# Fitting a nanobody to a DUF739 family protein

The target is a DUF739 family protein from Veillonella sp., possibly a single domain of it.

Target sequence: MRIKFAISWTYLFGGGDLLYNLIQKKGLKLSFIANKLGITRYSLYNKLEGKTEFKASEIKVLIELLSLKAKDVIKIFFT

Starting nanobody: QVQLQESGGGLVQPGGSLRLSCAASGSISRFRDMGWYRQAPGKQREQVATIDGDGDTKYADSVKGRFTISRDNAKNTVYLQMNSLKPEDTAVYYCNAKAILRGGRREDSWGQGTQVTVSS

In silico complex, binder last:
């Protein structure tokens, strides 16, 4: 694991920026993602900014919606 | 901590145009809901235009067709293009960003405002 790139999600918005870019690339709206996760748009913003963490159930939904591979999951949610 | 700095206000004649800018800094992302509000002397602050994280916009009826909100995500800046200005548009214009404080409570962040005066 590359330590200098895995300091924290909140430090550079790294995982959140990557996740947001993938959502945009798929042509999905943030409002649609929030609805699928069962959370508000503002709660989603906080999670993307790294102020709060995604729950395991939410990660599972995102994996399916975005067709995430294992390395993407690690890079986005666990570094 | 979100910091908002408005600019672009001034004195303009009726029918004129101004472009307001709001530079956002601090712990704010390019997908936060942002907007413009205004407050004229003796009146309550009112919503003028908003833009959300998906780029969807809303406008007060009084400004539809004359004002345009836009966002430059690369500069983390929100703009309000104001055309066909009228004396009733005279107000202090405030930039707003929705933020969630520690503990999960929602609270808006506000700039200090920029004066727009439409007078012949």
């Amino acid at each position: 694991m590359r330590i200098k790139f895995a300091i924290s999600w909140t430090y550079l918005f790294g995982g959140g920026d990557l996740l947001y870019n993938l959502i945009q690339k798929k042509g999905l709206k943030l409002s649609f993602i929030a609805n699928k996760l069962g959370i508000t748009r503002y709660s989603l913003y906080n999670k993307l900014e790294g102020k709060t963490e995604f729950k395991a159930s939410e990660i599972k939904v995102l994996i399916e919606l975005l067709s995430l591979k294992a390395k993407d999951v690690i890079k986005i949610f666990f570094t | 901590q979100v910091q908002l700095q408005e600019s672009g206000g001034g004195l303009v004649q009726p029918g004129g145009s101004l472009r307001l800018s709001c530079a956002a800094s601090g712990s704010i992302s390019r997908f936060r809901d942002m907007g413009w509000y205004r407050q004229a002397p003796g009146k309550q602050r009112e919503q003028v235009a908003t833009i959300d994280g998906d780029g969807d916009t809303k406008y007060a009826d009084s400004v539809k067709g004359r004002f345009t909100i836009s966002r430059d995500n690369a500069k983390n800046t929100v703009y309000l293009q104001m055309n066909s200005l009228k004396p009733e548009d005279t107000a202090v214009y405030y930039c707003n960003a929705k933020a969630i404080l520690r503990g999960g409570r929602r609270e808006d962040s506000w700039g200090q405002g920029t004066q727009v005066t439409v007078s012949s």

Structures and outcomes here are all computed, with each effect resting on a model's assessment of the interface rather than on measurement. Residues are numbered sequentially along each chain, not by an antibody scheme.

The nanobody sits on a mostly helical surface. In its CDR1 loop, F31 nestles among the target's Y20, L30, Y45, L48 and E49, while R30, R32 and D33 form salt bridges with the target's D17, E49 and R41, respectively. CDR2 meets the target's K29, L30 and S31, and CDR3 rests on its Y42. All edits are to the binder, and each design is built on and compared with the running best, initially this starting nanobody.

## 1. D54V

In CDR2, D54 lies against the target's K29 and L30, hydrogen bonding to S31 and the backbone of L30 and S31. The edit brings a large predicted loss, and the model cannot place the binder reliably. Valine's side chain accepts no hydrogen bonds, which probably costs this loop its anchor.

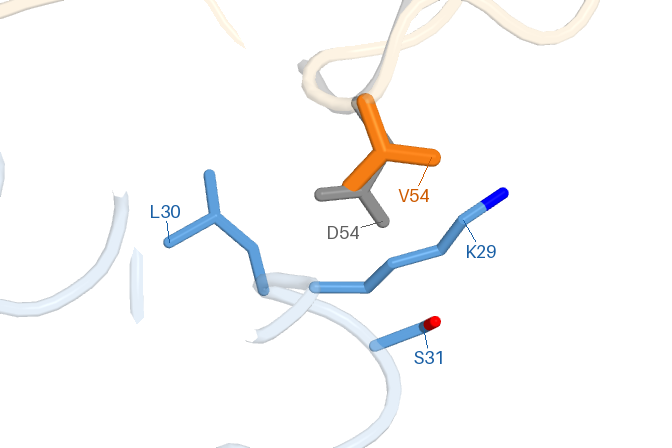
D54V overlaid on the earlier pose near target K29, L30 and S31, with the old side chain gray, the new one orange and target residues blue. Throughout, dashed lines are the polar contacts of just the one model drawn; a bond that most other predictions lack is treated as absent in the text.

## 2. G53A

G53 in CDR2 hydrogen bonds through its backbone to the target's Y45. With alanine, predicted binding is essentially unchanged, so glycine stays. A53 leans on Y45, but the binder's R30 and R32 lose hydrogen bonds to the target's N21 and N46, and R32 leaves Y45. These changes may cancel out.

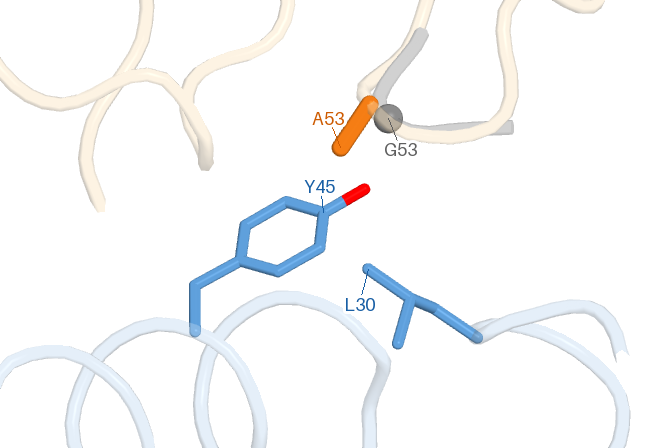
G53A beside target L30 and Y45.

## 3. R32F

R32 lies on the target's Y45, hydrogen bonds to N46 and pairs with E49, despite the nearby positive charge of K51. Phenylalanine is expected to hurt badly. No dependable pose emerges, suggesting that a nonpolar ring cannot replace arginine's polar contacts.

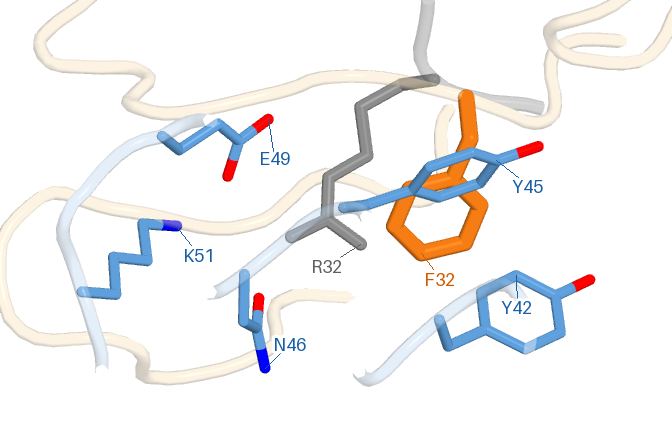
R32F overlaid on the earlier pose near target Y45, N46, E49 and K51.

## 4. F31N + R32V + D54E

These edits replace the ring seated among the target's Y20, Y45 and L48, the arginine paired with its E49, and the aspartate bonded to its S31. By the model, this design is far less likely to bind, and its position is uncertain. Lost packing and disrupted polar contacts could both contribute.

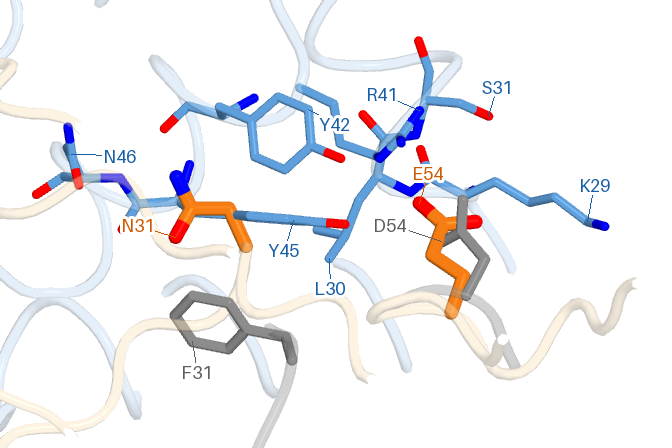
F31N and D54E overlaid on the earlier pose near target K29, L30, S31 and Y45.

## 5. R32L + D56N + R106Y

R32 and D56 form salt bridges with the target's E49 and K29, respectively, while R106 in CDR3 has no consistent partner. The combination is predicted to destabilize the complex greatly, leaving no trustworthy pose. Both charge pairs are removed, though the result cannot be pinned on one edit.

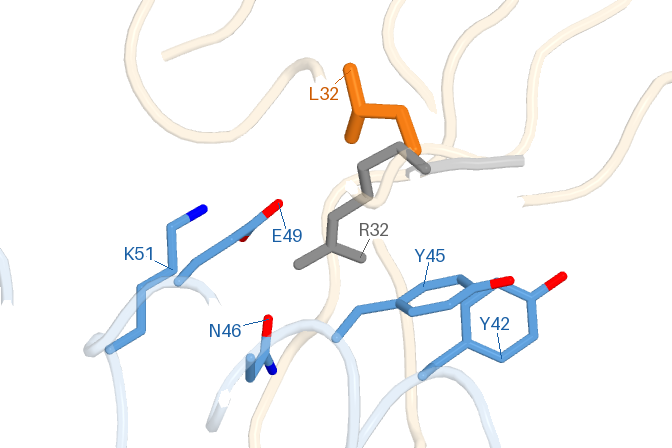
R32L overlaid on the earlier pose near target Y45, N46, E49 and K51.

## 6. K98G

K98 in CDR3 rests against the target's Y42. A large predicted loss follows, with the binder's placement unresolved. Glycine leaves no side chain to cover the tyrosine and may also loosen the loop.

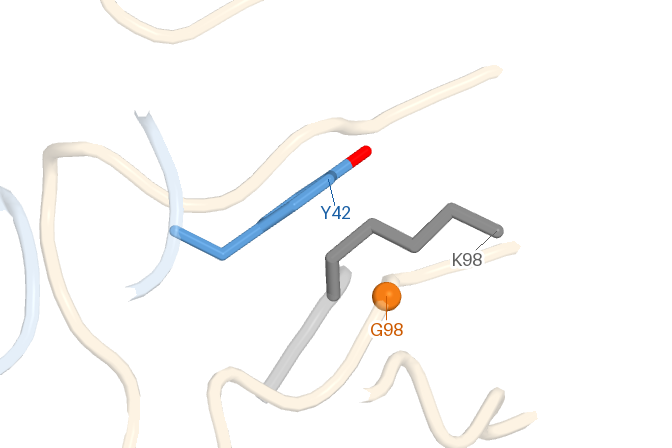
K98G beside target Y42.

## 7. D33E + K98I + R106E

D33 pairs with the target's R41 and both hydrogen bonds to and lies against Y42 and Y45. K98 also meets Y42, and R106 has no regular contact. Together the edits are expected to hurt severely, and the model settles on no pose. Glutamate may reach too far for D33's network, but the other edits cloud that inference.

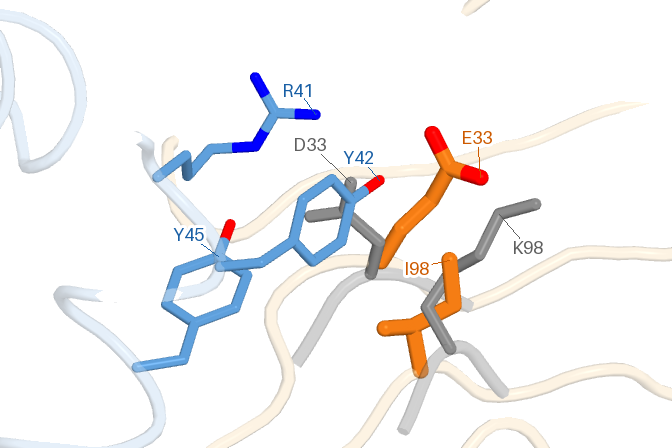
D33E and K98I overlaid on the earlier pose near target R41, Y42 and Y45.

## 8. S29G + F31L + G53D

S29 hydrogen bonds to the target's E49, F31 occupies the pocket beside its Y20, and G53 bonds to its Y45. Binding becomes much less likely, by the model, and no convincing arrangement appears. A lost hydroxyl, a smaller pocket residue or a charge crowded against Y45 might each be responsible.

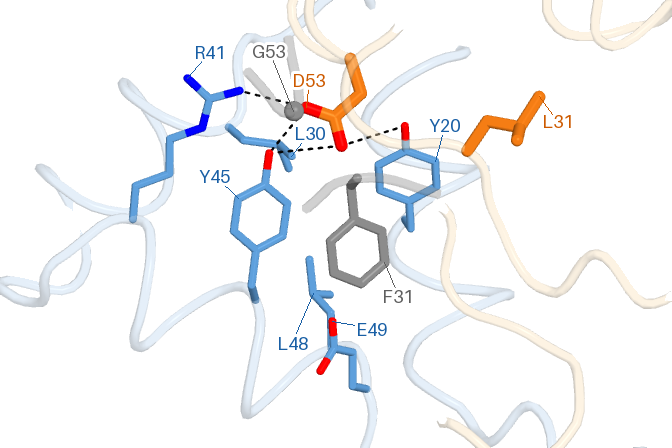
F31L and G53D near target Y20, L30, R41, Y45 and L48.

## 9. D33H

This edit changes only the aspartate that engages the target's R41, Y42 and Y45. Histidine is predicted to destabilize the complex sharply, and the pose becomes unreliable. Its bulkier, usually neutral ring probably cannot reproduce the salt bridge and hydrogen bonds.

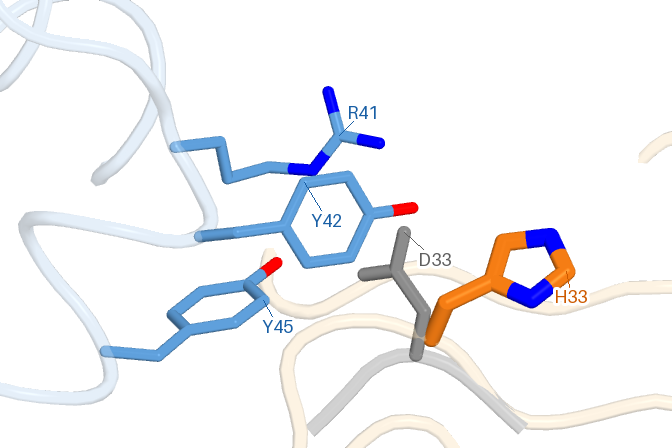
D33H overlaid on the earlier pose near target R41, Y42 and Y45.

## 10. F31W

F31 contacts the target's Y20, L30, Y45, L48 and E49. Tryptophan gives a large predicted gain, and this design becomes the running best. W31 keeps those neighbors, reaches the target's F13 and G16, and hydrogen bonds to the backbone of Y45, although the binder's I100 slips off Y42. The larger ring likely fills the pocket better while supplying an NH donor that phenylalanine lacks.

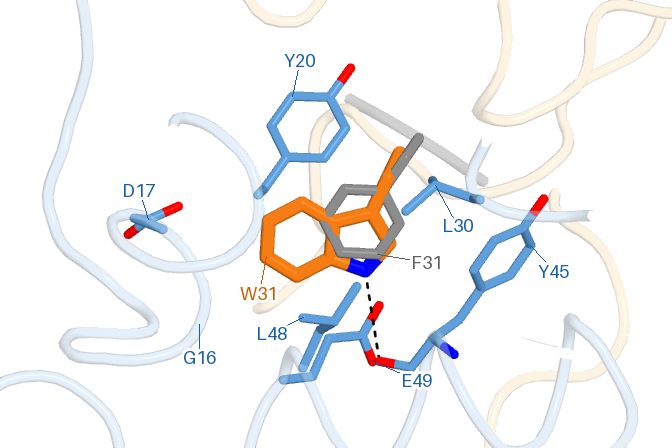
F31W among target G16, Y20, L30, Y45, L48 and E49.

## 11. D54E

With W31 in place, the aspartate bonded to the target's L30 and S31 is lengthened by one carbon. This is expected to hurt greatly, and the model finds no reliable fit. Since the charge is preserved, the site seems to need aspartate's short reach, which positions the carboxylate for its hydrogen bonds.

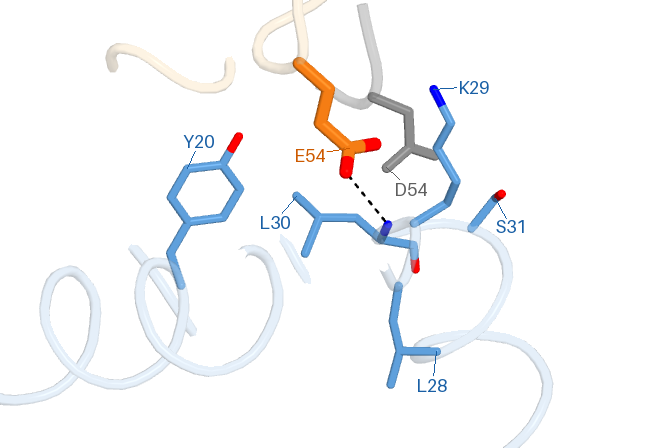
D54E near target K29, L30 and S31.

## 12. S29F

In the running best, S29 touches the target's F13 and E49 and hydrogen bonds to the latter. The outcome is a large predicted loss. F29 finds no lasting contact, and the binder's W31 parts from F13. A ring without a hydrogen bond donor probably suits this spot beside an acid poorly.

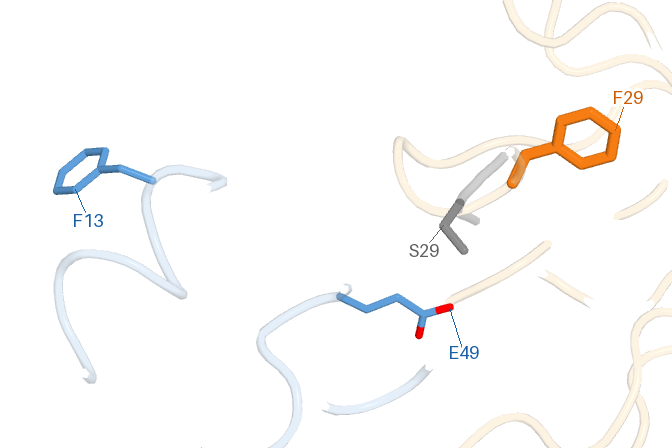
S29F beside target F13 and E49.

## 13. S29R + D56A + K98W

S29 bonds to the target's E49, D56 pairs with its K29, and K98 now only grazes its Y42. The combination is expected to help, and all three edits join W31 in the running best.

R29 forms a salt bridge with the target's D17 while lying against E49, W98 hydrogen bonds to Y42, and A56 makes no consistent contact. The binder's framework residue N73 gains a hydrogen bond to the target's Y20, and I100 returns to Y42. Meanwhile, W31 leaves the target's F13, and R32 shifts from Y45 and N46 onto E49. The new contacts plausibly outweigh the lost ones, but no single edit can take the credit.

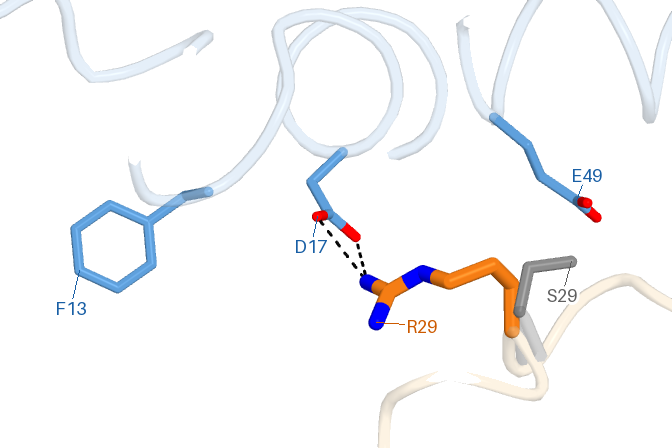
S29R near target F13, D17 and E49.

## 14. D33S

D33 still engages the target's R41, Y42 and Y45. With serine, the design is far less likely to bind, by the model, and has no well-defined pose. Small size and polarity appear insufficient without the carboxylate.

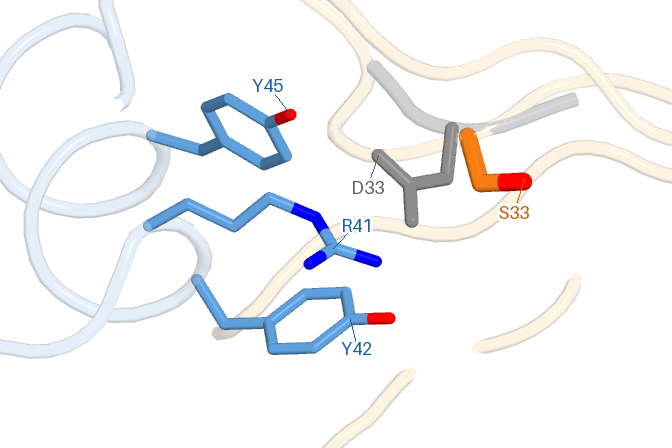
D33S overlaid on the earlier pose near target R41, Y42 and Y45.

## 15. R29K + R30Y + D52K

Both arginines pair with the target's D17, and R30 also contacts Y20 and N21. D52 in CDR2 only brushes the target's R41 and Y45. The predicted loss is large, and the binder's position is left in doubt. Weaker pairing with D17 or a new positive charge near R41 could explain it.

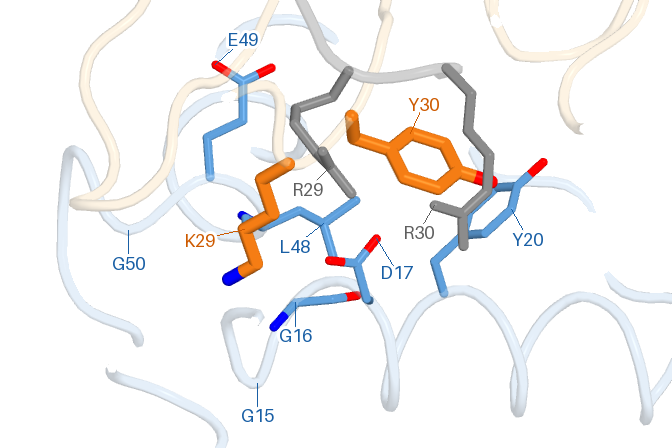
R29K and R30Y overlaid on the earlier pose near target D17, Y20 and E49.

## 16. R30V + D33I + E107P

R30 and D33 pair with the target's D17 and R41, respectively, while E107 in CDR3 has no stable partner. These edits are predicted to destabilize the complex heavily, and no credible pose results. Losing the salt bridges is a plausible cause, though proline might also distort CDR3.

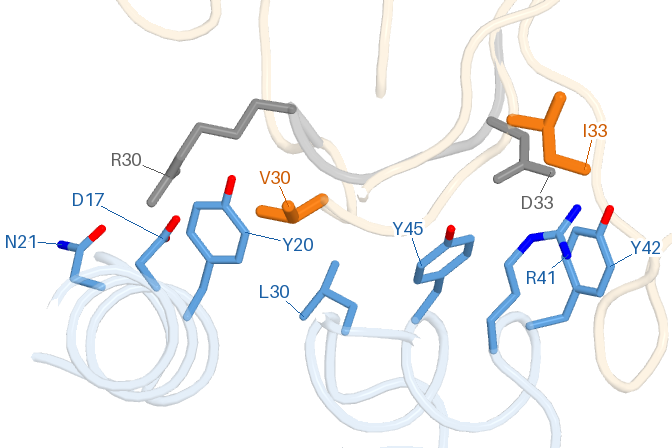
R30V and D33I overlaid on the earlier pose near target D17, Y20, R41, Y42 and Y45.

## What the target wants

The overall best is design 13, carrying S29R + F31W + D56A + K98W. It shows a large predicted gain over the start, with moderate confidence in its modelled interface.

Final sequence: QVQLQESGGGLVQPGGSLRLSCAASGSIRRWRDMGWYRQAPGKQREQVATIDGDGATKYADSVKGRFTISRDNAKNTVYLQMNSLKPEDTAVYYCNAWAILRGGRREDSWGQGTQVTVSS

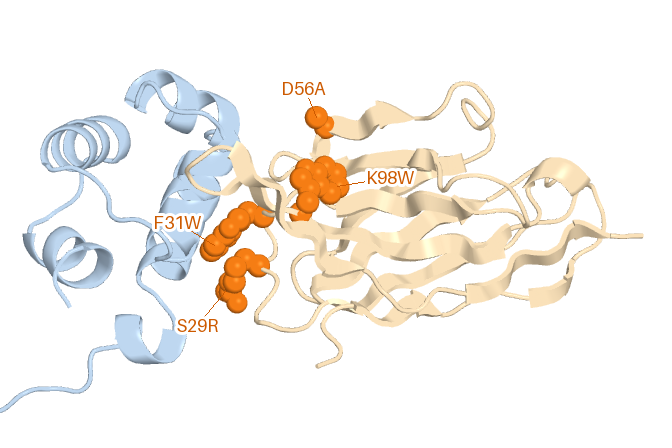
The final complex, with the target pale blue, the binder pale orange and side chains that differ from the start as orange spheres.

The predictions favor a large aromatic at binder position 31, with tryptophan filling the pocket lined by the target's Y20, Y45 and L48. They favor aspartate at 33, facing the target's R41, Y42 and Y45, and at 54, facing its L30 and S31. Arginine at 32 suits the target's E49. Arginines at 29 and 30 near its D17, and tryptophan at 98 on its Y42, are supported only in combination. Position 53 tolerates alanine, and the salt bridge from 56 appears dispensable in the final design.

The predictions argue against phenylalanine at 29 or 32, glycine at 98, and replacing the aspartate at 33 or 54, where even glutamate at 54 brings a large predicted loss.